The starting design is a 64-residue minibinder that lays two helices against a bacterial glycosyl transferase.

Target: MTQGYLIYLPDYKDSVAMALRAMESAKKHKWKVQLYEGVNGSNVRLEDYNLRSSLVNKKCQRLLERPGTQGCFLSQYLLWEKCFVSQTPICIFEHDVIFKKPMGEIEDCDVYKFEGFNKAKPIAPGNWYEGARAYHITPDGARKLLDWVFENGAMPADWMLCDGIVNMKFDKNNKVTYKSDVSFTRDLT

Starting design: MKRRKLSKKRRRQLKELLELLQDAAKFYEEMSKSSDPEARKEGKKILRLIKRIIKRVKRILKRR

Predicted structure:
């Protein structure tokens, strides 16, 4: 069973409550998941991690100036590094997910999104699909994301998960859904 | 935006990552010297990425 990491912010009661709810639903459906302390974007910047935002367009840079967007990216970036270095696939989850069904089979691809398919939205270098809340990632997928960040700078986490960087496939069985009580990307970090 | 110190937990996570990176670097240093041209090319490519990550993590860990 692939090890999952559920990102949460321990300094925020609502994040802790949502994370515990998520962990309970993961246990019910026999997902292998552990809590992972996320980066609080109100306390750090990309430059503190020796990273820069992408110069592709000003919207990307402006979005990454939001503390919540920075925190979300950095939290997932650190897990991409962990995946690559360990050479072992992982799953990544945000605190607001709710597991509904067992993980089941993962299709062969770089990133397999459990939260289903949303509309494709074009960006350079490809199409992105809203959400980076629940996915399986391979070491090759992680390597491609890391290479792209080093060469081009960072984009918001869900923009990074685009078909111009990684091969993606989408679960069609509603294995994971979400319920956000507070928007941490807009209102907090 | 103000700069903050790393939490004790985050610092520990980065130190653990650095240990794994250094072990991986040793493996890929040997692969980059392989007599097989394809293995040598792949080893050099991966080693370059590992070294970039090591540099970043060390720089972060120097800050308090």
């Amino acid at each position: 069973m692939t090890q999952g990491y559920l990102i949460y912010l321990p300094d925020y009661k609502d994040s802790v409550a949502m994370a515990l709810r998520a962990m309970e639903s993961a246990k019910k459906h026999k997902w292998k998941v552990q809590l992972y302390e996320g980066v609080n974007g109100s306390n750090v910047r990309l430059e503190d991690y020796n990273l820069r935002s992408s110069l592709v367009n000003k919207k990307c840079q402006r979005l990454l100036e939001r503390p919540g967007t920075q925190g979300c990216f950095l939290s997932q970036y650190l897990l991409w590094e962990k995946c690559f270095v360990s050479q072992t696939p992982i799953c990544i989850f945000e605190h607001d997910v709710i597991f509904k069904k067992p993980m089941g089979e993962i299709e062969d691809c770089d990133v397999y999104k459990f939260e289903g398919f949303n509309k494709a939205k074009p960006i350079a270098p490809g199409n992105w699909y809203e959400g980076a809340r629940a996915y399986h990632i391979t070491p090759d997928g992680a390597r491609k994301l890391l290479d792209w960040v080093f060469e081009n700078g960072a984009m918001p986490a869900d923009w990074m998960l685009c078909d111009g960087i990684v091969n993606m496939k989408f679960d069609k069985n509603n294995k994971v859904t979400y319920k956000s009580d507070v928007s941490f990307t807009r209102d907090l970090t | 935006m103000k700069r903050r110190k790393l939490s004790k937990k985050r610092r520990r996570q980065l130190k653990e990552l650095l240990e794994l990176l250094q072990d991986a670097a040793k493996f890929y240093e040997e692969m980059s010297k392989s007599s097989d041209p394809e293995a040598r090319k792949e080893g050099k490519k991966i080693l370059r990425l590992i070294k970039r990550i090591i540099k970043r993590v060390k720089r972060i860990l120097k800050r308090r």

The binder's first helix runs past target Tyr36, Leu78, Glu81 and Val85. Its second crosses target Phe84 and Phe150 toward Tyr49, and both ends of the chain reach target Asp48. All structures here are models, and outcomes come from computed assessments of the interface, not measured affinities. Each step alters the template, the best design so far.

## Step 1: Leu20Phe

Binder Leu20, in the first helix, only grazes target Val85. What happens with an aromatic ring here?

Prediction: The variant ranks far worse, with no reliable binding pose. The ring may be too bulky for this spot.

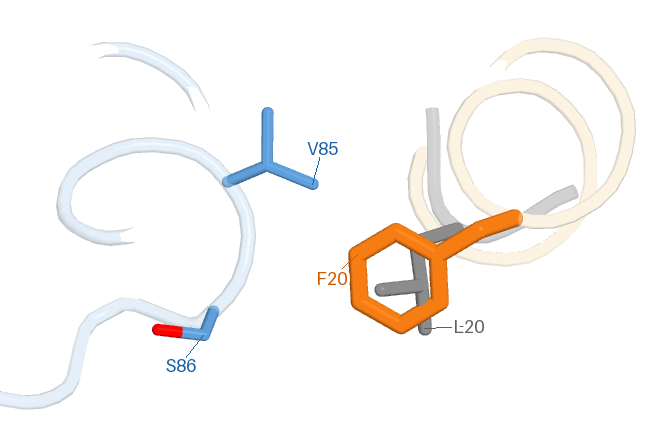
Leu20Phe beside target Val85 and Ser86, with the old side chain gray, the new one orange and target residues blue. Here and below, any dashes link polar atoms that lie close in one sampled model; the description keeps to bonds found in a majority of the models.

## Step 2: Arg4Thr + Arg59His

Binder Arg4, in the opening loop, touches target Asn43, while Arg59, in the second helix, hydrogen-bonds to target Asn50. How do shorter side chains fare?

Prediction: Binding is essentially unchanged in the model. Both contacts persist without the hydrogen bond, suggesting that neither arginine is essential.

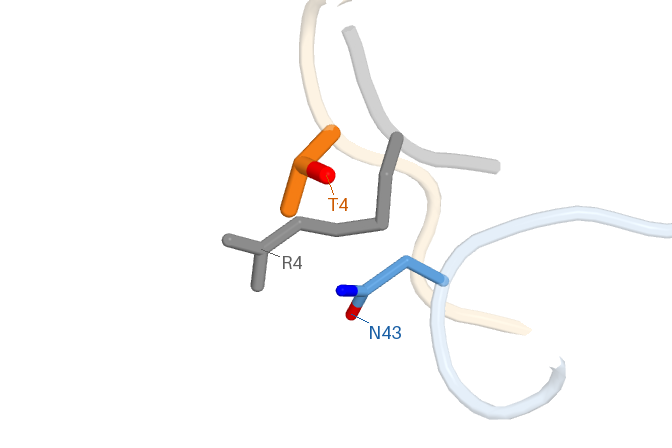
Arg4Thr beside target Asn43.

## Step 3: Leu49Met

Binder Leu49, in the second helix, nestles among target Phe84, Arg143, Leu146 and Phe150. What does an unbranched, flexible side chain do?

Prediction: Computed affinity rises sharply, and this becomes the template. Met49 touches only target Leu146, so its own contacts do not explain the gain. Elsewhere, binder Ser7 and Gln13 gain hydrogen bonds to target Glu37, while Arg10 leaves target Tyr36 and Leu78. Methionine may let the whole binder settle differently.

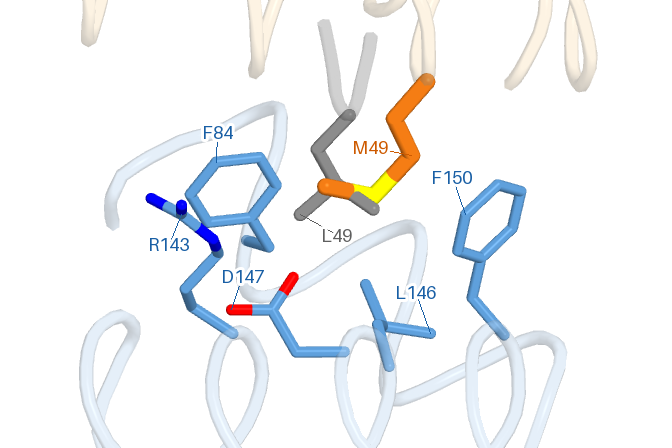
Leu49Met among target Phe84, Arg143, Leu146, Asp147 and Phe150.

## Step 4: Arg10Gln + Gln13Asn

In the first helix, binder Arg10 hydrogen-bonds to the backbone of target Glu37 and Gly38 and touches Val39. Gln13 rests on target Tyr36 and also bonds to the Glu37 backbone. What follows from shortening both?

Prediction: The pair comes out ahead and is carried forward. Gln10 keeps the Gly38 bond and Asn13 the Tyr36 contact, but both bonds to the Glu37 backbone disappear. Compact, neutral side chains may fit this edge more easily, though neither substitution can be credited alone.

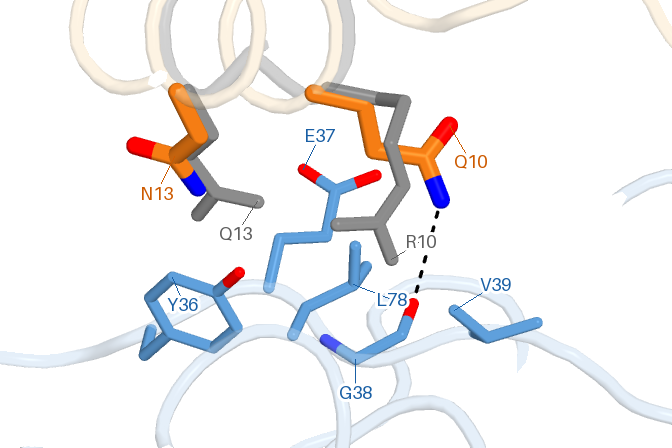
Arg10Gln + Gln13Asn near target Tyr36, Glu37, Gly38 and Val39.

## Step 5: Ile60Thr

Binder Ile60, late in the second helix, leans on target Tyr49. How does a smaller, polar residue compare?

Prediction: It ranks worse. Thr60 adds hydrogen bonds to target Asn50 and the Tyr49 backbone, but the binder shifts, and its Ser7 and Gln10 lose their bonds to target Glu37 and Gly38. The local gain apparently costs more at the first helix.

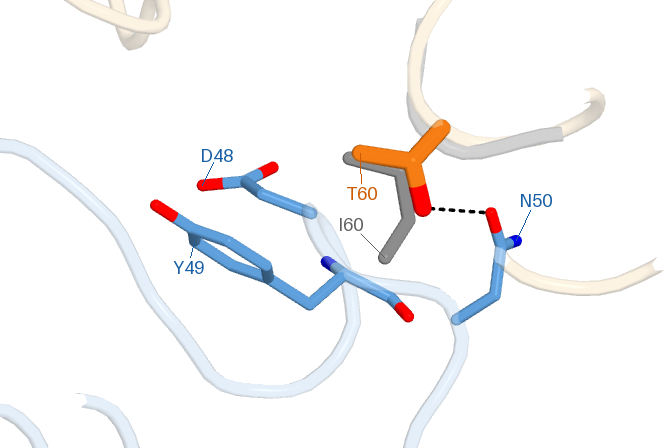
Ile60Thr near target Asp48, Tyr49 and Asn50, with the old binder laid onto the new pose.

## Step 6: Ser7Thr

Binder Ser7, just before the first helix, hydrogen-bonds to target Glu37. Does an added methyl group matter?

Prediction: The ranking holds about level, and the template stays. Threonine keeps the hydroxyl and makes the same bond.

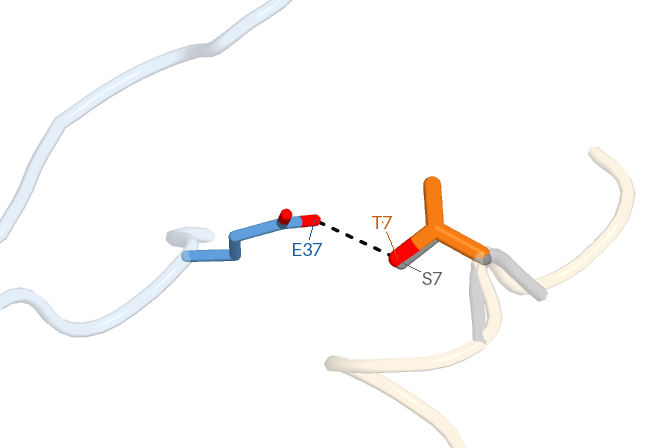
Ser7Thr beside target Glu37.

## Step 7: Ile46Phe

Binder Ile46, in the second helix, sits against target Phe84 and Arg143. What if it becomes aromatic?

Prediction: Modelled affinity falls steeply. Phe46 touches the same residues, but binder Glu42 loses its salt bridge to target Arg143. The larger ring may disturb that arginine.

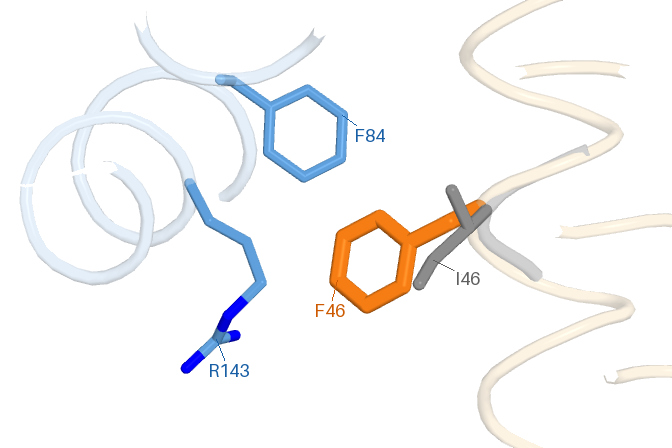
Ile46Phe against target Phe84 and Arg143.

## Step 8: Glu16Asp + Leu17Gln

In the first helix, binder Glu16 forms a salt bridge with target Lys82, and Leu17 lies against target Glu81 and Lys82. How do a shorter acid and an amide fare?

Prediction: The variant falls far behind, with no dependable pose. Aspartate may not reach the lysine, or glutamine may spoil the packing; this step cannot separate them.

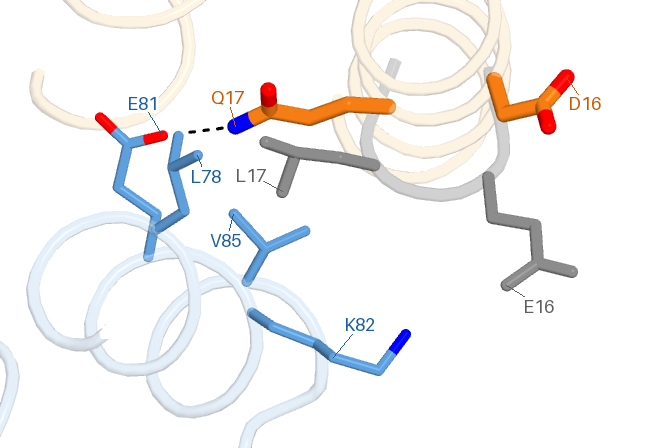
Glu16Asp + Leu17Gln near target Leu78, Glu81, Lys82 and Val85.

## Step 9: Met1Ile + Leu17Gln

Binder Met1, at the chain's tip, touches target Ser42, and Leu17 meets target Glu81 and Lys82. What does glutamine do with this different partner?

Prediction: Binding is greatly reduced in the model, and the pose is again uncertain. Suspicion falls on the shared Leu17Gln, although it is not tested alone.

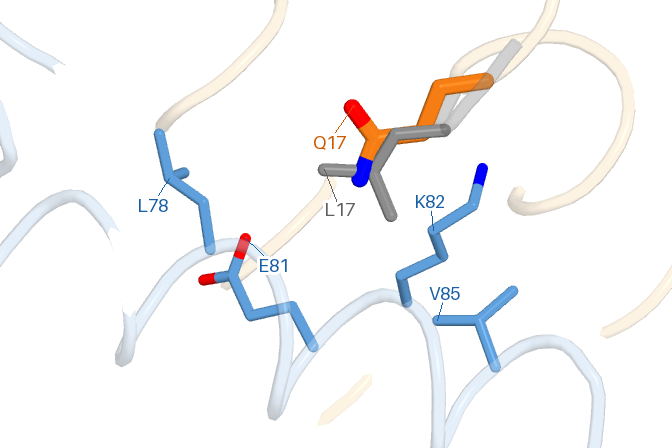
Leu17Gln near target Leu78, Glu81, Lys82 and Val85.

## Step 10: Leu20Ile

In the current template, binder Leu20 contacts target Ser86. What comes of swapping it for its isomer?

Prediction: The design ranks far worse and cannot be placed reliably. Isoleucine branches nearer the backbone and favors helices less. Together with the phenylalanine result, this suggests that shape matters here beyond hydrophobicity.

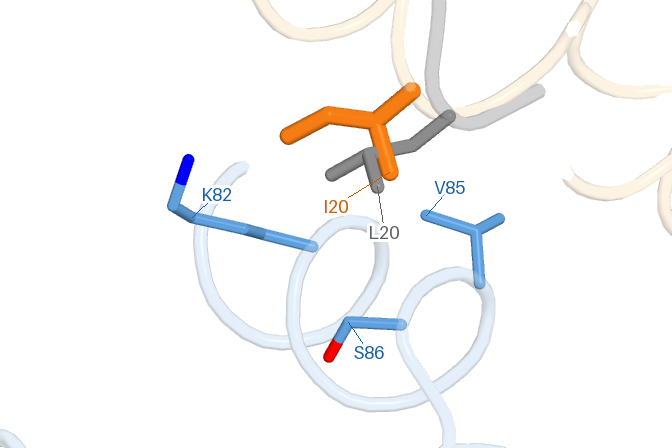
Leu20Ile near target Lys82, Val85 and Ser86.

## Step 11: Arg3Tyr + Ile60Thr

Binder Arg3, in the opening loop, brushes target Asn43 and Asp48, while Ile60 rests on target Tyr49. How do tyrosine and threonine work together?

Prediction: They come out behind. Tyr3 settles against target Asn43, and Thr60 repeats its hydrogen bonds, but binder Ser7 and Gln10 again let go of target Glu37 and Gly38. This resembles Ile60Thr alone, so threonine is the likely cause.

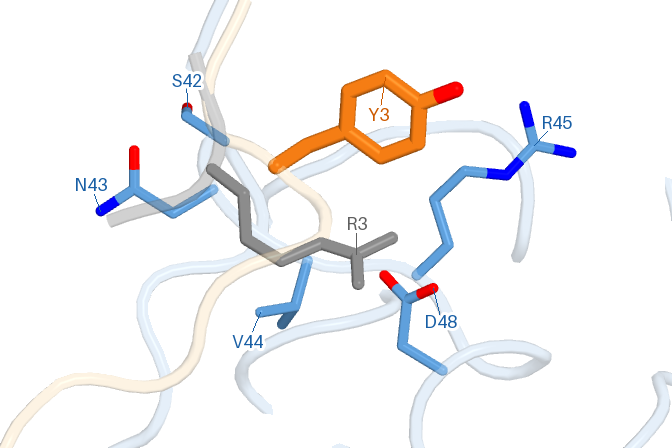
Arg3Tyr near target Ser42, Asn43, Arg45 and Asp48.

## Step 12: Asn13Leu + Ile46Trp

Binder Asn13 touches target Tyr36, and Ile46 touches target Phe84 and Arg143. What happens with larger hydrophobic residues at both sites?

Prediction: Expected affinity drops sharply, and no trustworthy pose emerges. Crowding by tryptophan would fit the Ile46Phe result, but Leu13 may contribute.

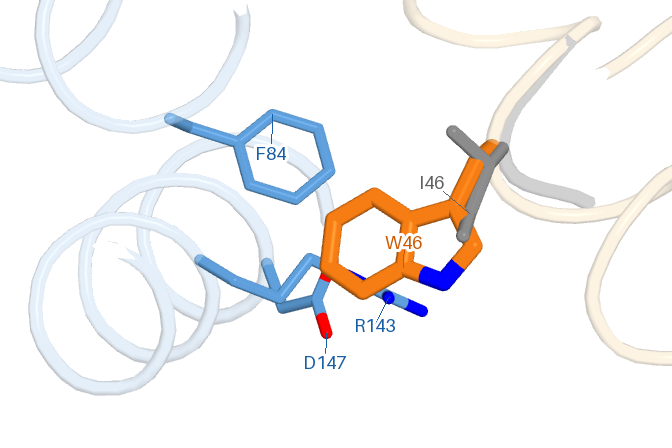
Ile46Trp near target Phe84, Arg143 and Asp147, with the variant laid onto the earlier design's pose.

## Step 13: Leu17Phe + Leu21Gln

Binder Leu17 lies along target Glu81 and Lys82, and Leu21, a helical turn later, covers target Val85. How does a ring paired with an amide perform?

Prediction: This ranks far below the template, with its placement unresolved. Either added bulk or a polar group facing valine could be responsible.

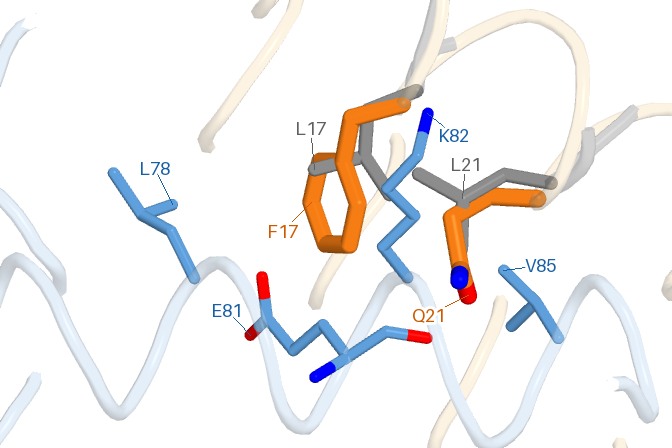
Leu17Phe + Leu21Gln near target Glu81, Lys82 and Val85, with the variant laid onto the earlier design's pose.

## Step 14: Leu21Asp + Arg56His

Binder Leu21 contacts target Val85. In the second helix, Arg56 lies on target Tyr49 and forms a salt bridge with target Glu81. What do aspartate and histidine change?

Prediction: Computed binding is much reduced. Asp21 puts a charge against the valine. His56 bonds to the target Tyr49 backbone but loses the Glu81 bridge, and binder Glu42 loses its bridge to target Arg143. Either substitution could be costly.

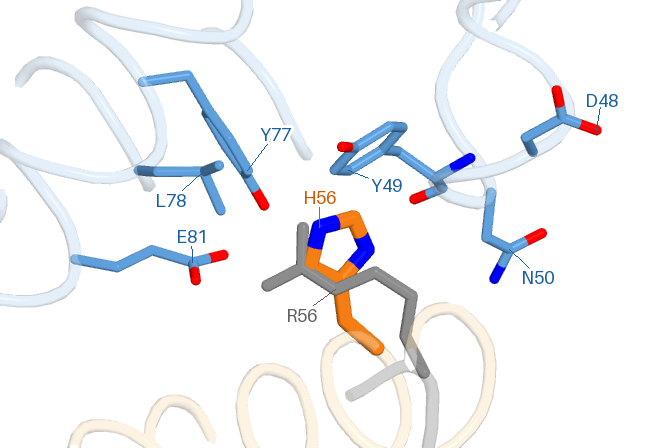
Arg56His near target Asp48, Tyr49, Tyr77 and Glu81.

## Step 15: Leu17His

Binder Leu17 lies between two charged neighbors, target Glu81 and Lys82. How does histidine fare as the only change?

Prediction: It comes out far behind, without a credible pose. Leucine probably fits against the hydrocarbon stems of those side chains in a way that polar or ring-shaped replacements cannot, consistent with every variant here.

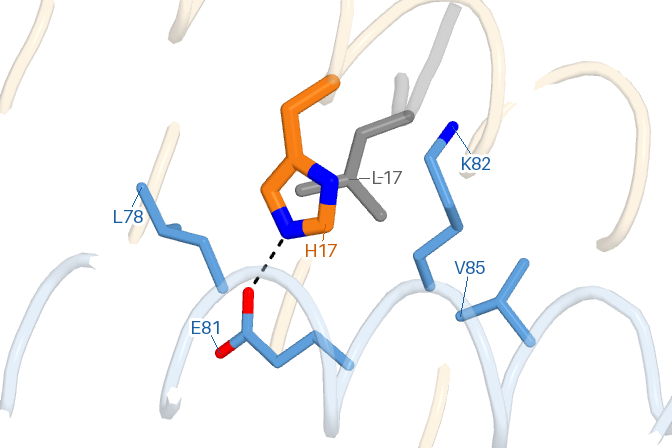
Leu17His near target Leu78, Glu81, Lys82 and Val85.

## Step 16: Ile46Gln + Arg59Ser

Binder Ile46 meets target Phe84 and Arg143, while Arg59 hydrogen-bonds to target Asn50 and the Asp48 backbone. What do neutral polar replacements bring?

Prediction: Modelled affinity falls a long way. Gln46 retains only target Phe84, and Ser59 only Asn50. The binder shifts, losing its bonds to target Glu37 and Gly38. Since position 59 tolerates histidine in step 2, Gln46 is the likelier cause, though unproven.

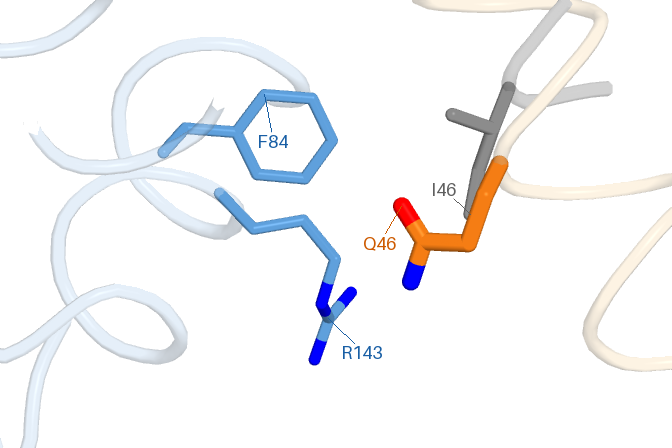
Ile46Gln beside target Phe84 and Arg143.

## Step 17: Lys9Arg

Binder Lys9, early in the first helix, touches target Glu37. Does a different positive group matter?

Prediction: Computed binding is about the same, so the template stands. Arg9 only skims target Tyr8 and Glu37, suggesting a peripheral position.

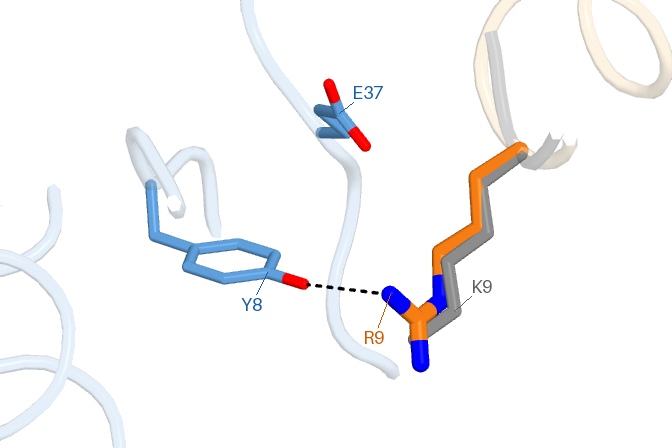
Lys9Arg near target Tyr8 and Glu37.

## Step 18: Arg4Lys + Lys9Gly

Binder Arg4 rests on target Asn43, and Lys9 on target Glu37. What results from exchanging one basic side chain and removing the other?

Prediction: The variant ranks better and becomes the template. Both positions now make only glancing contact, but binder Asn13 gains a hydrogen bond to the target Glu37 backbone, and Leu20 reaches target Lys82. The first helix may seat more closely, though neither substitution is isolated.

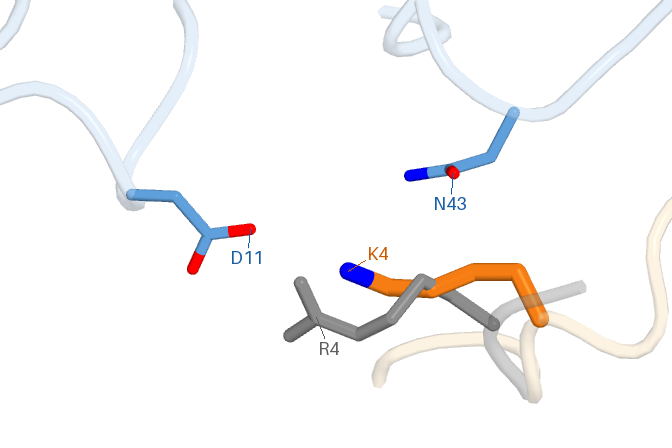
Arg4Lys near target Asp11 and Asn43.

## What this target wants

The best design carries Arg4Lys + Lys9Gly + Arg10Gln + Gln13Asn + Leu49Met and ranks far better than the start, with a confidently predicted interface.

Final design: MKRKKLSKGQRRNLKELLELLQDAAKFYEEMSKSSDPEARKEGKKILRMIKRIIKRVKRILKRR

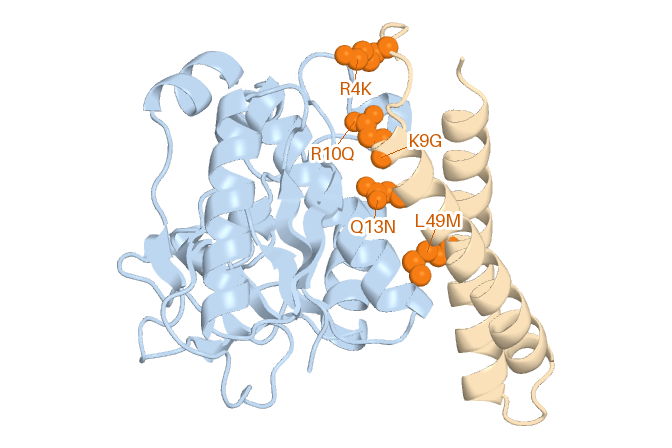
The final complex, with the target pale blue, the binder pale orange and side chains that differ from the start as orange spheres.

The predictions favor aliphatic side chains of particular shapes. On the binder's first helix, Leu17, Leu20 and Leu21 cover target Glu81, Lys82, Val85 and Ser86. On the second, Ile46 and Met49 flank target Phe84, and Ile60 rests on target Tyr49. Methionine at 49 is the only single substitution with a predicted gain.

Around this core, the favored design uses compact polar residues, Ser7, Gln10 and Asn13, to hydrogen-bond with target Glu37 and Gly38. It also keeps salt bridges from binder Glu16, Glu42, Arg56 and Arg63 to target Lys82, Arg143, Glu81 and Asp48, respectively, although none is tested alone. Binder positions 4, 9 and 59 appear more forgiving.

The predictions argue against rings at binder positions 17, 20 and 46, isoleucine at 20, and probably polar residues at 17, 21 and 46. They also disfavor threonine at 60, whose new hydrogen bonds come with the loss of others across the interface.